# Tuning a minibinder against a Psq helix-turn-helix protein

The target is a helix-turn-helix, Psq domain protein from Candidatus Erwinia dacicola, or possibly one domain of it.

Target sequence: MEKKMEYRKENKFAFDEVRKESFIRRLKSVIGERSIRAAAKEWGLSFSTLNNYITRGTEPSFVAMQAIAFAEGISLDWLAFGTDDSNMNHPNEGP

Starting minibinder, 79 residues: SLLEKFLKELTKEVRKVIKENNGKLTIEQAYRISDKLADEFVKELDAAPGLSEKTKDELFQIFMREKLKIHVKFMKEAQ

The two are predicted to dock like this:
Amino acid sequence: MEKKMEYRKENKFAFDEVRKESFIRRLKSVIGERSIRAAAKEWGLSFSTLNNYITRGTEPSFVAMQAIAFAEGISLDWLAFGTDDSNMNHPNEGP
Amino acid sequence: SLLEKFLKELTKEVRKVIKENNGKLTIEQAYRISDKLADEFVKELDAAPGLSEKTKDELFQIFMREKLKIHVKFMKEAQ
């Protein structure tokens, strides 16, 4: 019971902020040198939608996540969670 | 110019919301107006003939900067 309560508190305050910041960094890395306007256009998103993910930490819909992952040829799991043990589709997988 | 058109429309929309909201403008209302006008401006930029992608990005950056100035001004006046 205490473990479950502690977990929910962490998810509500600290854990959500940590995941949000990490996601924003991953999304910026995926955008790369493109402007937000250009990336949004390629992904079928409005400018404000993508800009809000980057600047306000708005959580993307599952559909938006799928569109980004598909367009960029990256793992949805990596984009959403930044999994370290499944680096098969990351640009840093290596030469 | 397209830029002047959208900045005037932004000012008009902000004044309308303040009037309808008893002299107040919330941050959420400002975001909604900003998002609407930014998306409309991008659409008009992408439809404009003879503009390079670099020029579109530059014009959009100027719009976003001027838009922020307008919102900050009205947020101060409307509390």

The target's site comprises Arg37, Lys41, Phe47, Ser48, Asn51, Asn52 and Arg56 in helices, with Ser35 and Ser46 in loops. The binder faces it with helices 2 and 3. Binding was never measured: every structure and outcome here is computed.

All mutations are in the binder. Each mutant is compared with the parent, the best design so far, and is discarded unless it takes the parent's place.

## Around the target's Arg37 and Phe47

Glu53Arg with Asp57Thr is predicted to weaken binding greatly. In the parent, both helix 3 acids form salt bridges with the target's Arg37, and Asp57 also hydrogen-bonds to its Ser35. The mutant has no reliable pose, plausibly because it removes two negative charges and puts a positive one beside an arginine.

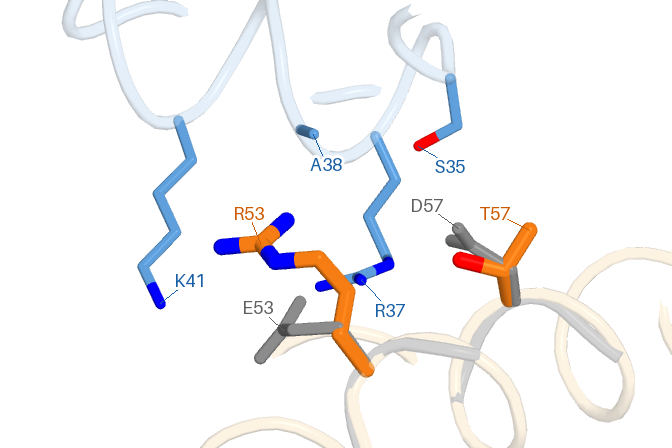
Glu53Arg and Asp57Thr, laid onto the parent's pose near the target's Ser35 and Arg37, with old side chains gray, new ones orange and target residues blue. Throughout, dashed lines are the polar contacts of just the one model drawn; the text follows the consensus of the predictions, so the two can differ.

The Phe60Tyr, Met64Gln mutant is expected to be a much weaker binder, and its placement is uncertain. Both original helix 3 side chains rest against the target's Phe47, whose nonpolar ring probably makes a poor partner for the added hydroxyl and amide.

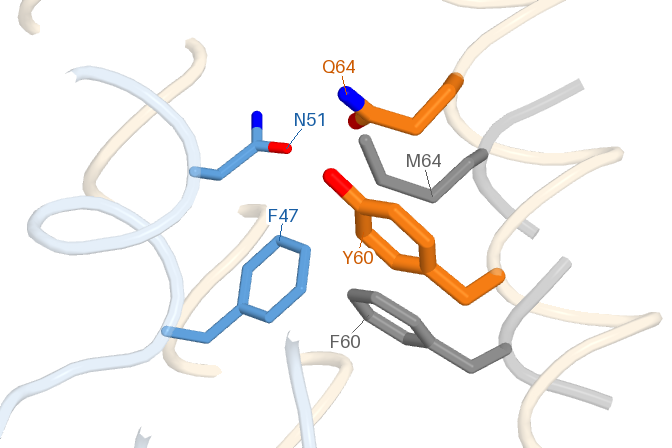
Phe60Tyr and Met64Gln beside the target's Phe47 and Asn51.

Combining Tyr31Arg, Glu53Lys and Phe60Ile is expected to hurt badly. The original residues touch the target's Arg56, Arg37 and Phe47, respectively. No dependable complex emerges, and repulsion between the new positive charges and those arginines is a likely contributor.

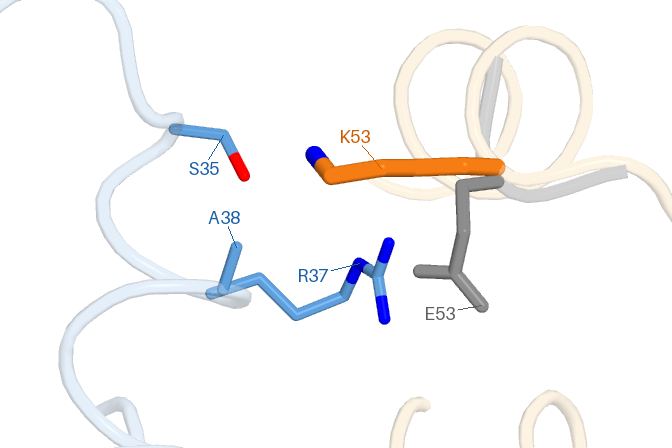
Glu53Lys, laid onto the parent's pose near the target's Ser35 and Arg37.

## The target's serines and their neighbours

With Asp39Glu and Asp57Glu, the binder is predicted to bind far more weakly, without a settled pose. The parent's Asp39, on helix 2, hydrogen-bonds to the target's Ser48 side chain and the backbone of Phe47 and Ser48. Both mutations preserve charge, so an extra methylene may simply overshoot these partners, or those of Asp57.

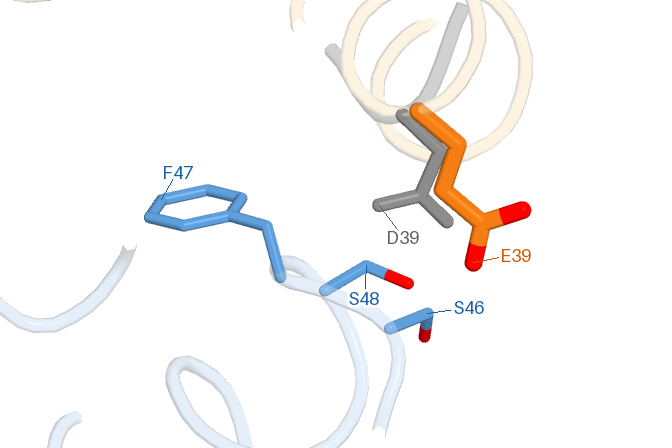
Asp39Glu, laid onto the parent's pose near the target's Ser46, Phe47 and Ser48.

Asp39Asn with Phe60Leu is predicted to strengthen binding, and this mutant becomes the parent. Asn39, similar in size to aspartate, keeps the hydrogen bonds but loses the packing against the target's Ser48. Leu60 retains contact with the target's Phe47 and adds Arg37, which now also lies near the binder's like-charged Lys56. The flexible leucine may fit better, although neither mutation is tested alone.

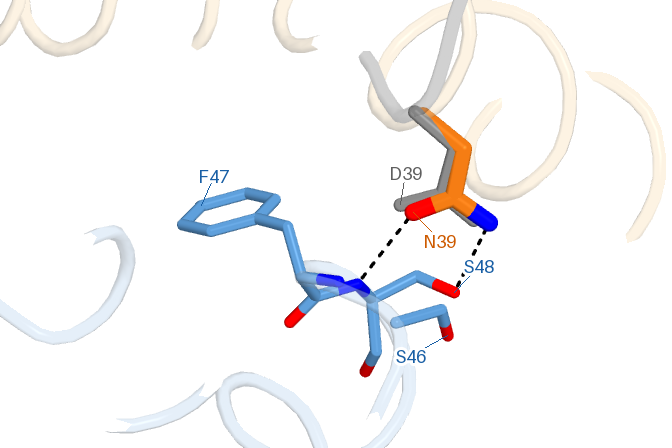
Asp39Asn beside the target's Ser46, Phe47 and Ser48.

A mutant carrying Asn39Gln, Glu53Gly and Asp57Met is expected to be a far weaker binder, with no clear docking position. It lengthens the side chain that hydrogen-bonds to the target's Ser48 and removes both helix 3 partners for the charge of Arg37. Glycine may also loosen the helix.

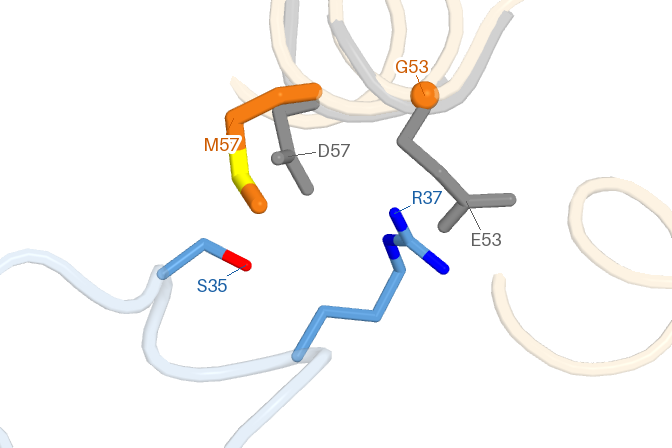
Asp57Met and Glu53Gly, laid onto the parent's pose near the target's Ser35 and Arg37.

Ala38Leu plus Glu53Asp is expected to hurt. On helix 2, Leu38 touches the target's Phe47 as alanine did, so its bulk brings no new partner. The shorter Asp53 keeps the salt bridge to the target's Arg37 but loses a backbone hydrogen bond that the parent makes with it, which may account for the decline.

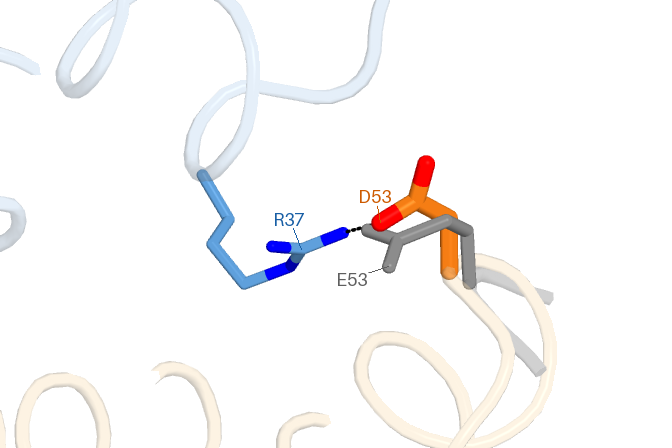
Glu53Asp beside the target's Arg37.

Pairing Asn39Gln with Asp57Arg is predicted to weaken binding sharply and leaves the pose unresolved. Glutamine may again be too long for the hydrogen bonds around the target's Ser48, while arginine replaces an attraction to its Arg37 with likely repulsion.

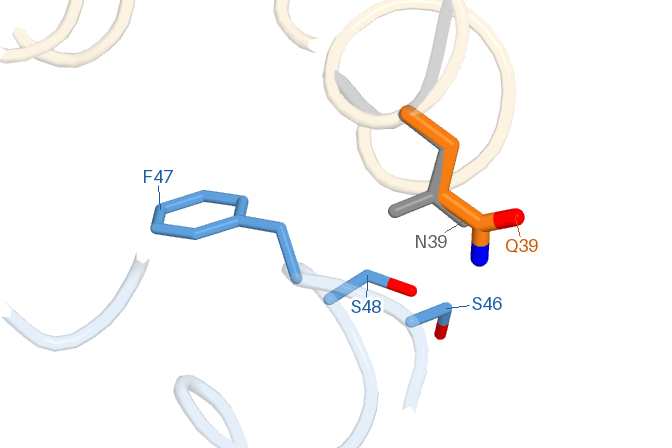
Asn39Gln, laid onto the parent's pose near the target's Ser46, Phe47 and Ser48.

Tyr31Gln, Val42Ala and Asp57His together give what is expected to be a much weaker binder, which cannot be placed with confidence. Alanine offers less surface than the helix 2 valine that packs against the target's Arg37 and Phe47. Histidine lacks the charge that pairs with Arg37, and glutamine removes the ring beside the target's Arg56.

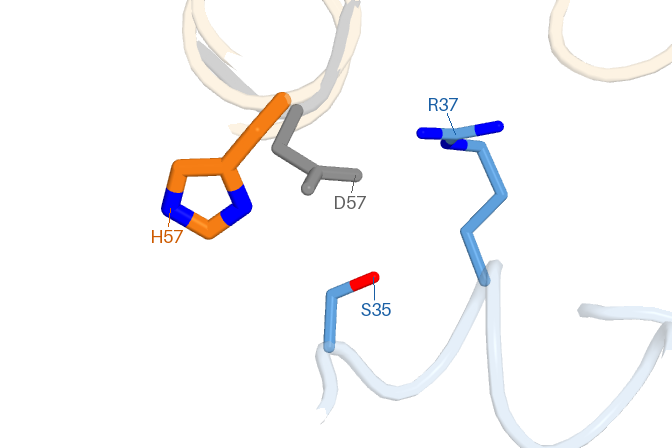
Asp57His, laid onto the parent's pose near the target's Ser35 and Arg37.

The Asp35Leu, Leu60Arg, Met64Phe mutant is predicted to bind much more weakly, in no well-defined orientation. The parent's Asp35, on helix 2, touches the target's Ser48, hydrogen-bonds to Asn52 and forms a salt bridge with Arg56. Leucine can make neither polar bond, and the other mutations bring charge and bulk to the nonpolar patch facing Phe47.

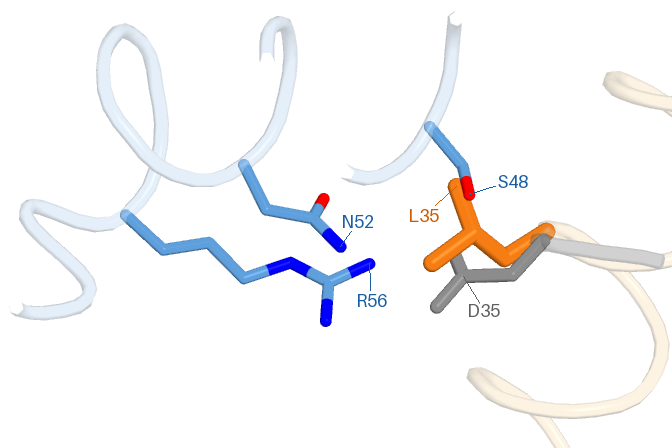
Asp35Leu, laid onto the parent's pose near the target's Ser48, Asn52 and Arg56.

With Lys8Arg, Asn39Asp and Leu68Lys, the design is predicted to bind more tightly, and it takes over as parent. The restored Asp39 keeps the asparagine's hydrogen bonds, adds one to the target's Ser46 and packs against Ser48 again. A carboxylate suits this cluster of hydroxyl and backbone NH donors. Binder positions 8 and 68 make no lasting target contact, though they could contribute indirectly.

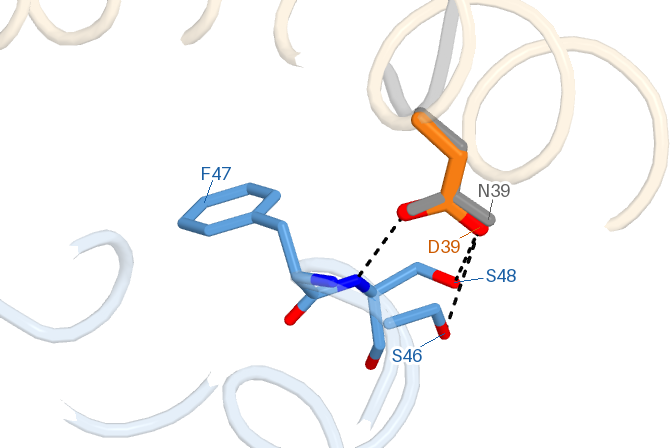
Asn39Asp beside the target's Ser46, Phe47 and Ser48.

## The binder's outer surface and the rim of the site

Glu9Lys with Glu44Asp is predicted to leave binding about the same. These positions, on helices 1 and 2, have no persistent contact with the target before or after, which probably explains why even a charge reversal is tolerated.

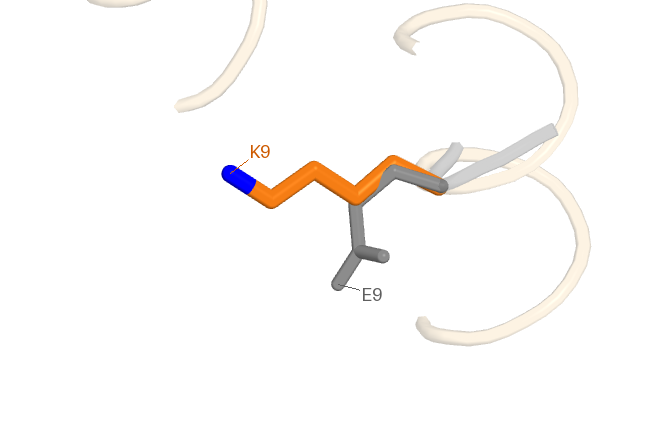
Glu9Lys, with no target residue close enough to draw.

Glu44Asp, Pro49Glu and Ala78Thr are expected to make little difference. Binder position 49 lies in a loop and 78 at the end of helix 3, and none of the three residues, old or new, steadily engages the target.

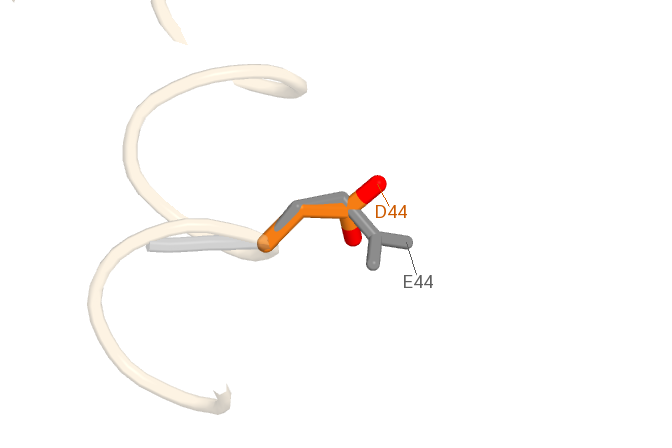
Glu44Asp, with no target residue nearby.

The Tyr31Gln, Val42Asp, Glu53Asp mutant is expected to be a weaker binder. Gln31 adds a hydrogen bond to the target's Arg56, and Asp42 adds salt bridges to its Arg37 and Lys41. However, position 42 no longer packs against Phe47, and Asp53 again loses the backbone hydrogen bond with Arg37. The new polar contacts apparently fail to repay those losses.

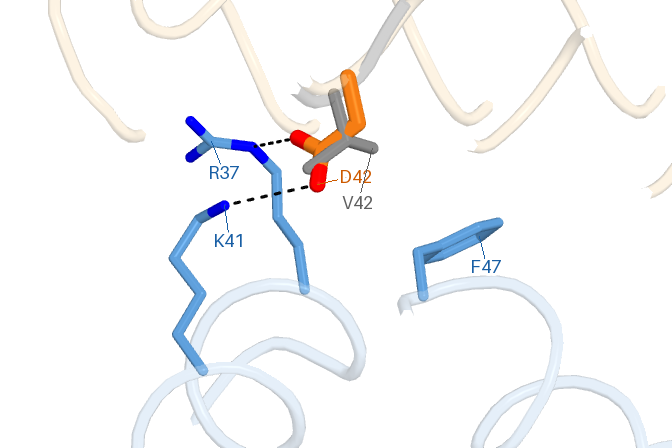
Val42Asp beside the target's Arg37, Lys41 and Phe47.

For Glu9Lys with Glu40Asn, predicted binding is essentially unchanged. Although binder position 40 follows Asp39 on helix 2, it makes no stable target contact with either side chain, and neither does position 9.

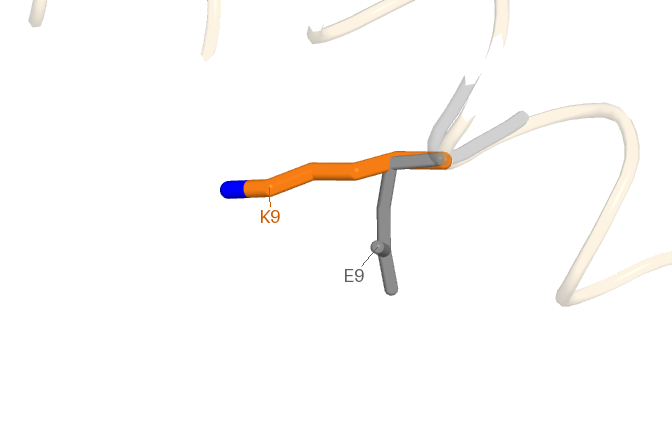
Glu9Lys, shown without target residues because none is close.

## The acidic face of helix 2

Asp35Asn with Lys56Trp is expected to hurt severely, and no trustworthy pose results. Asparagine cannot form the salt bridge to the target's Arg56. The binder's Lys56, on helix 3, packs against the target's Arg37 despite their like charges, and tryptophan may be too bulky there.

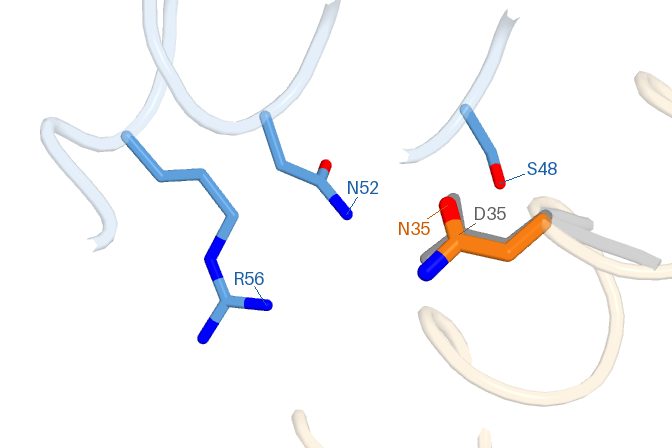
Asp35Asn beside the target's Ser48, Asn52 and Arg56.

Introducing Asp39Ile and Glu53Arg is predicted to weaken binding drastically, leaving the binder's position in doubt. An isoleucine side chain cannot accept hydrogen bonds from the target's Ser46, Phe47 and Ser48, and arginine again sets a positive charge against its Arg37.

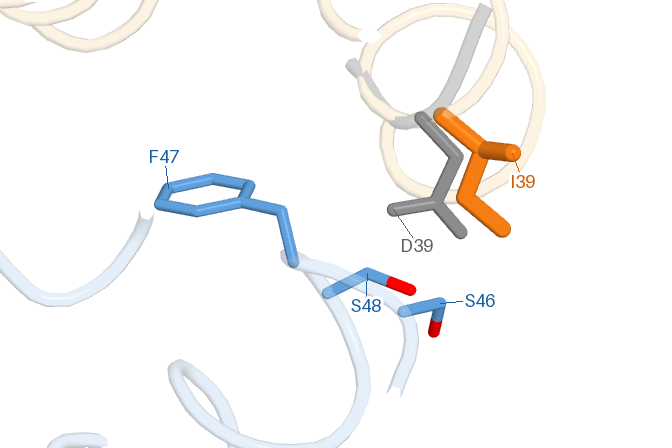
Asp39Ile, laid onto the parent's pose near the target's Ser46, Phe47 and Ser48.

The Asp35Thr, Asp46Gln mutant is predicted to bind far more weakly and lacks a convincing pose. The two helix 2 aspartates pair with the target's Arg56 and Arg37, respectively, so neutral replacements presumably release two anchors at once.

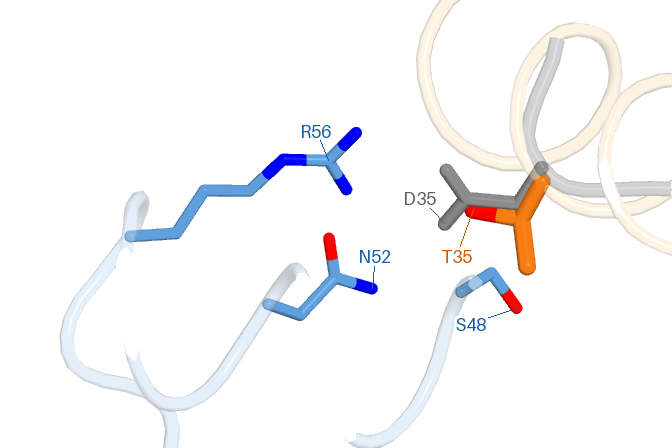
Asp35Thr, laid onto the parent's pose near the target's Ser48, Asn52 and Arg56.

Ser34Arg with Asp46Tyr is expected to produce a much weaker binder. Binder position 34 stays out of steady contact, while Tyr46 packs against the target's Arg37 in place of a salt bridge. Asp39 also loses its hydrogen bond to the Phe47 backbone, Glu53 loses its backbone hydrogen bond with Arg37, and Lys56 no longer brings its charge close to that arginine. Such scattered changes suggest a shifted interface.

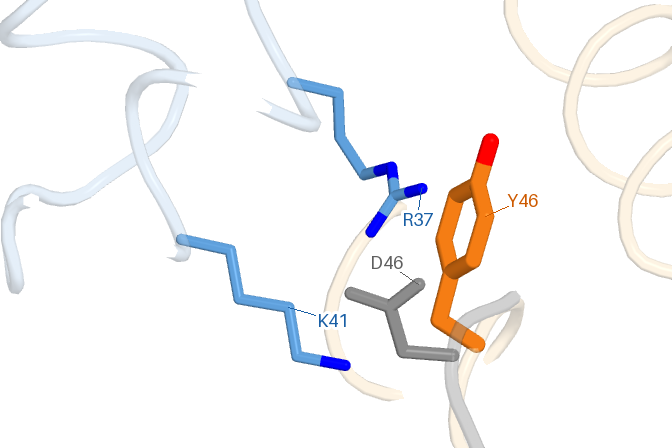
Asp46Tyr beside the target's Arg37 and Lys41.

## The interface as a whole

The best design is the Lys8Arg, Asn39Asp, Leu68Lys mutant, which inherits Phe60Leu and returns position 39 to its starting residue. It has a confidently modelled interface and is predicted to bind far more tightly than the starting design.

Final sequence: SLLEKFLRELTKEVRKVIKENNGKLTIEQAYRISDKLADEFVKELDAAPGLSEKTKDELLQIFMREKKKIHVKFMKEAQ

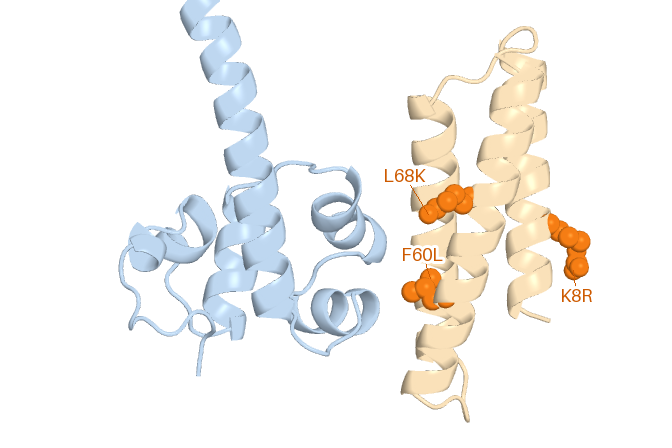
The final complex, with the target pale blue, the binder pale orange and side chains that differ from the start as orange spheres.

Since mutations always come in groups, preferences at single positions are inferences. The predictions favor binder acids around the target's arginines: Asp46, Glu53 and Asp57 for Arg37, and Asp35 for Arg56 and neighbouring Asn52. At binder position 39 they favor a short hydrogen-bond acceptor facing the target's Ser46 to Ser48, with aspartate making the fuller network and asparagine tolerated.

They also favor a nonpolar patch of binder Ala38, Val42, Leu60 and Met64 against the target's Phe47, with Tyr31 and Lys56 packing on its arginines. The changes to avoid are neutralizing or reversing the interface acids, altering their reach, and making that patch polar. Binder positions 9, 40, 44, 49 and 78 tolerate the substitutions tried, with little predicted effect on binding.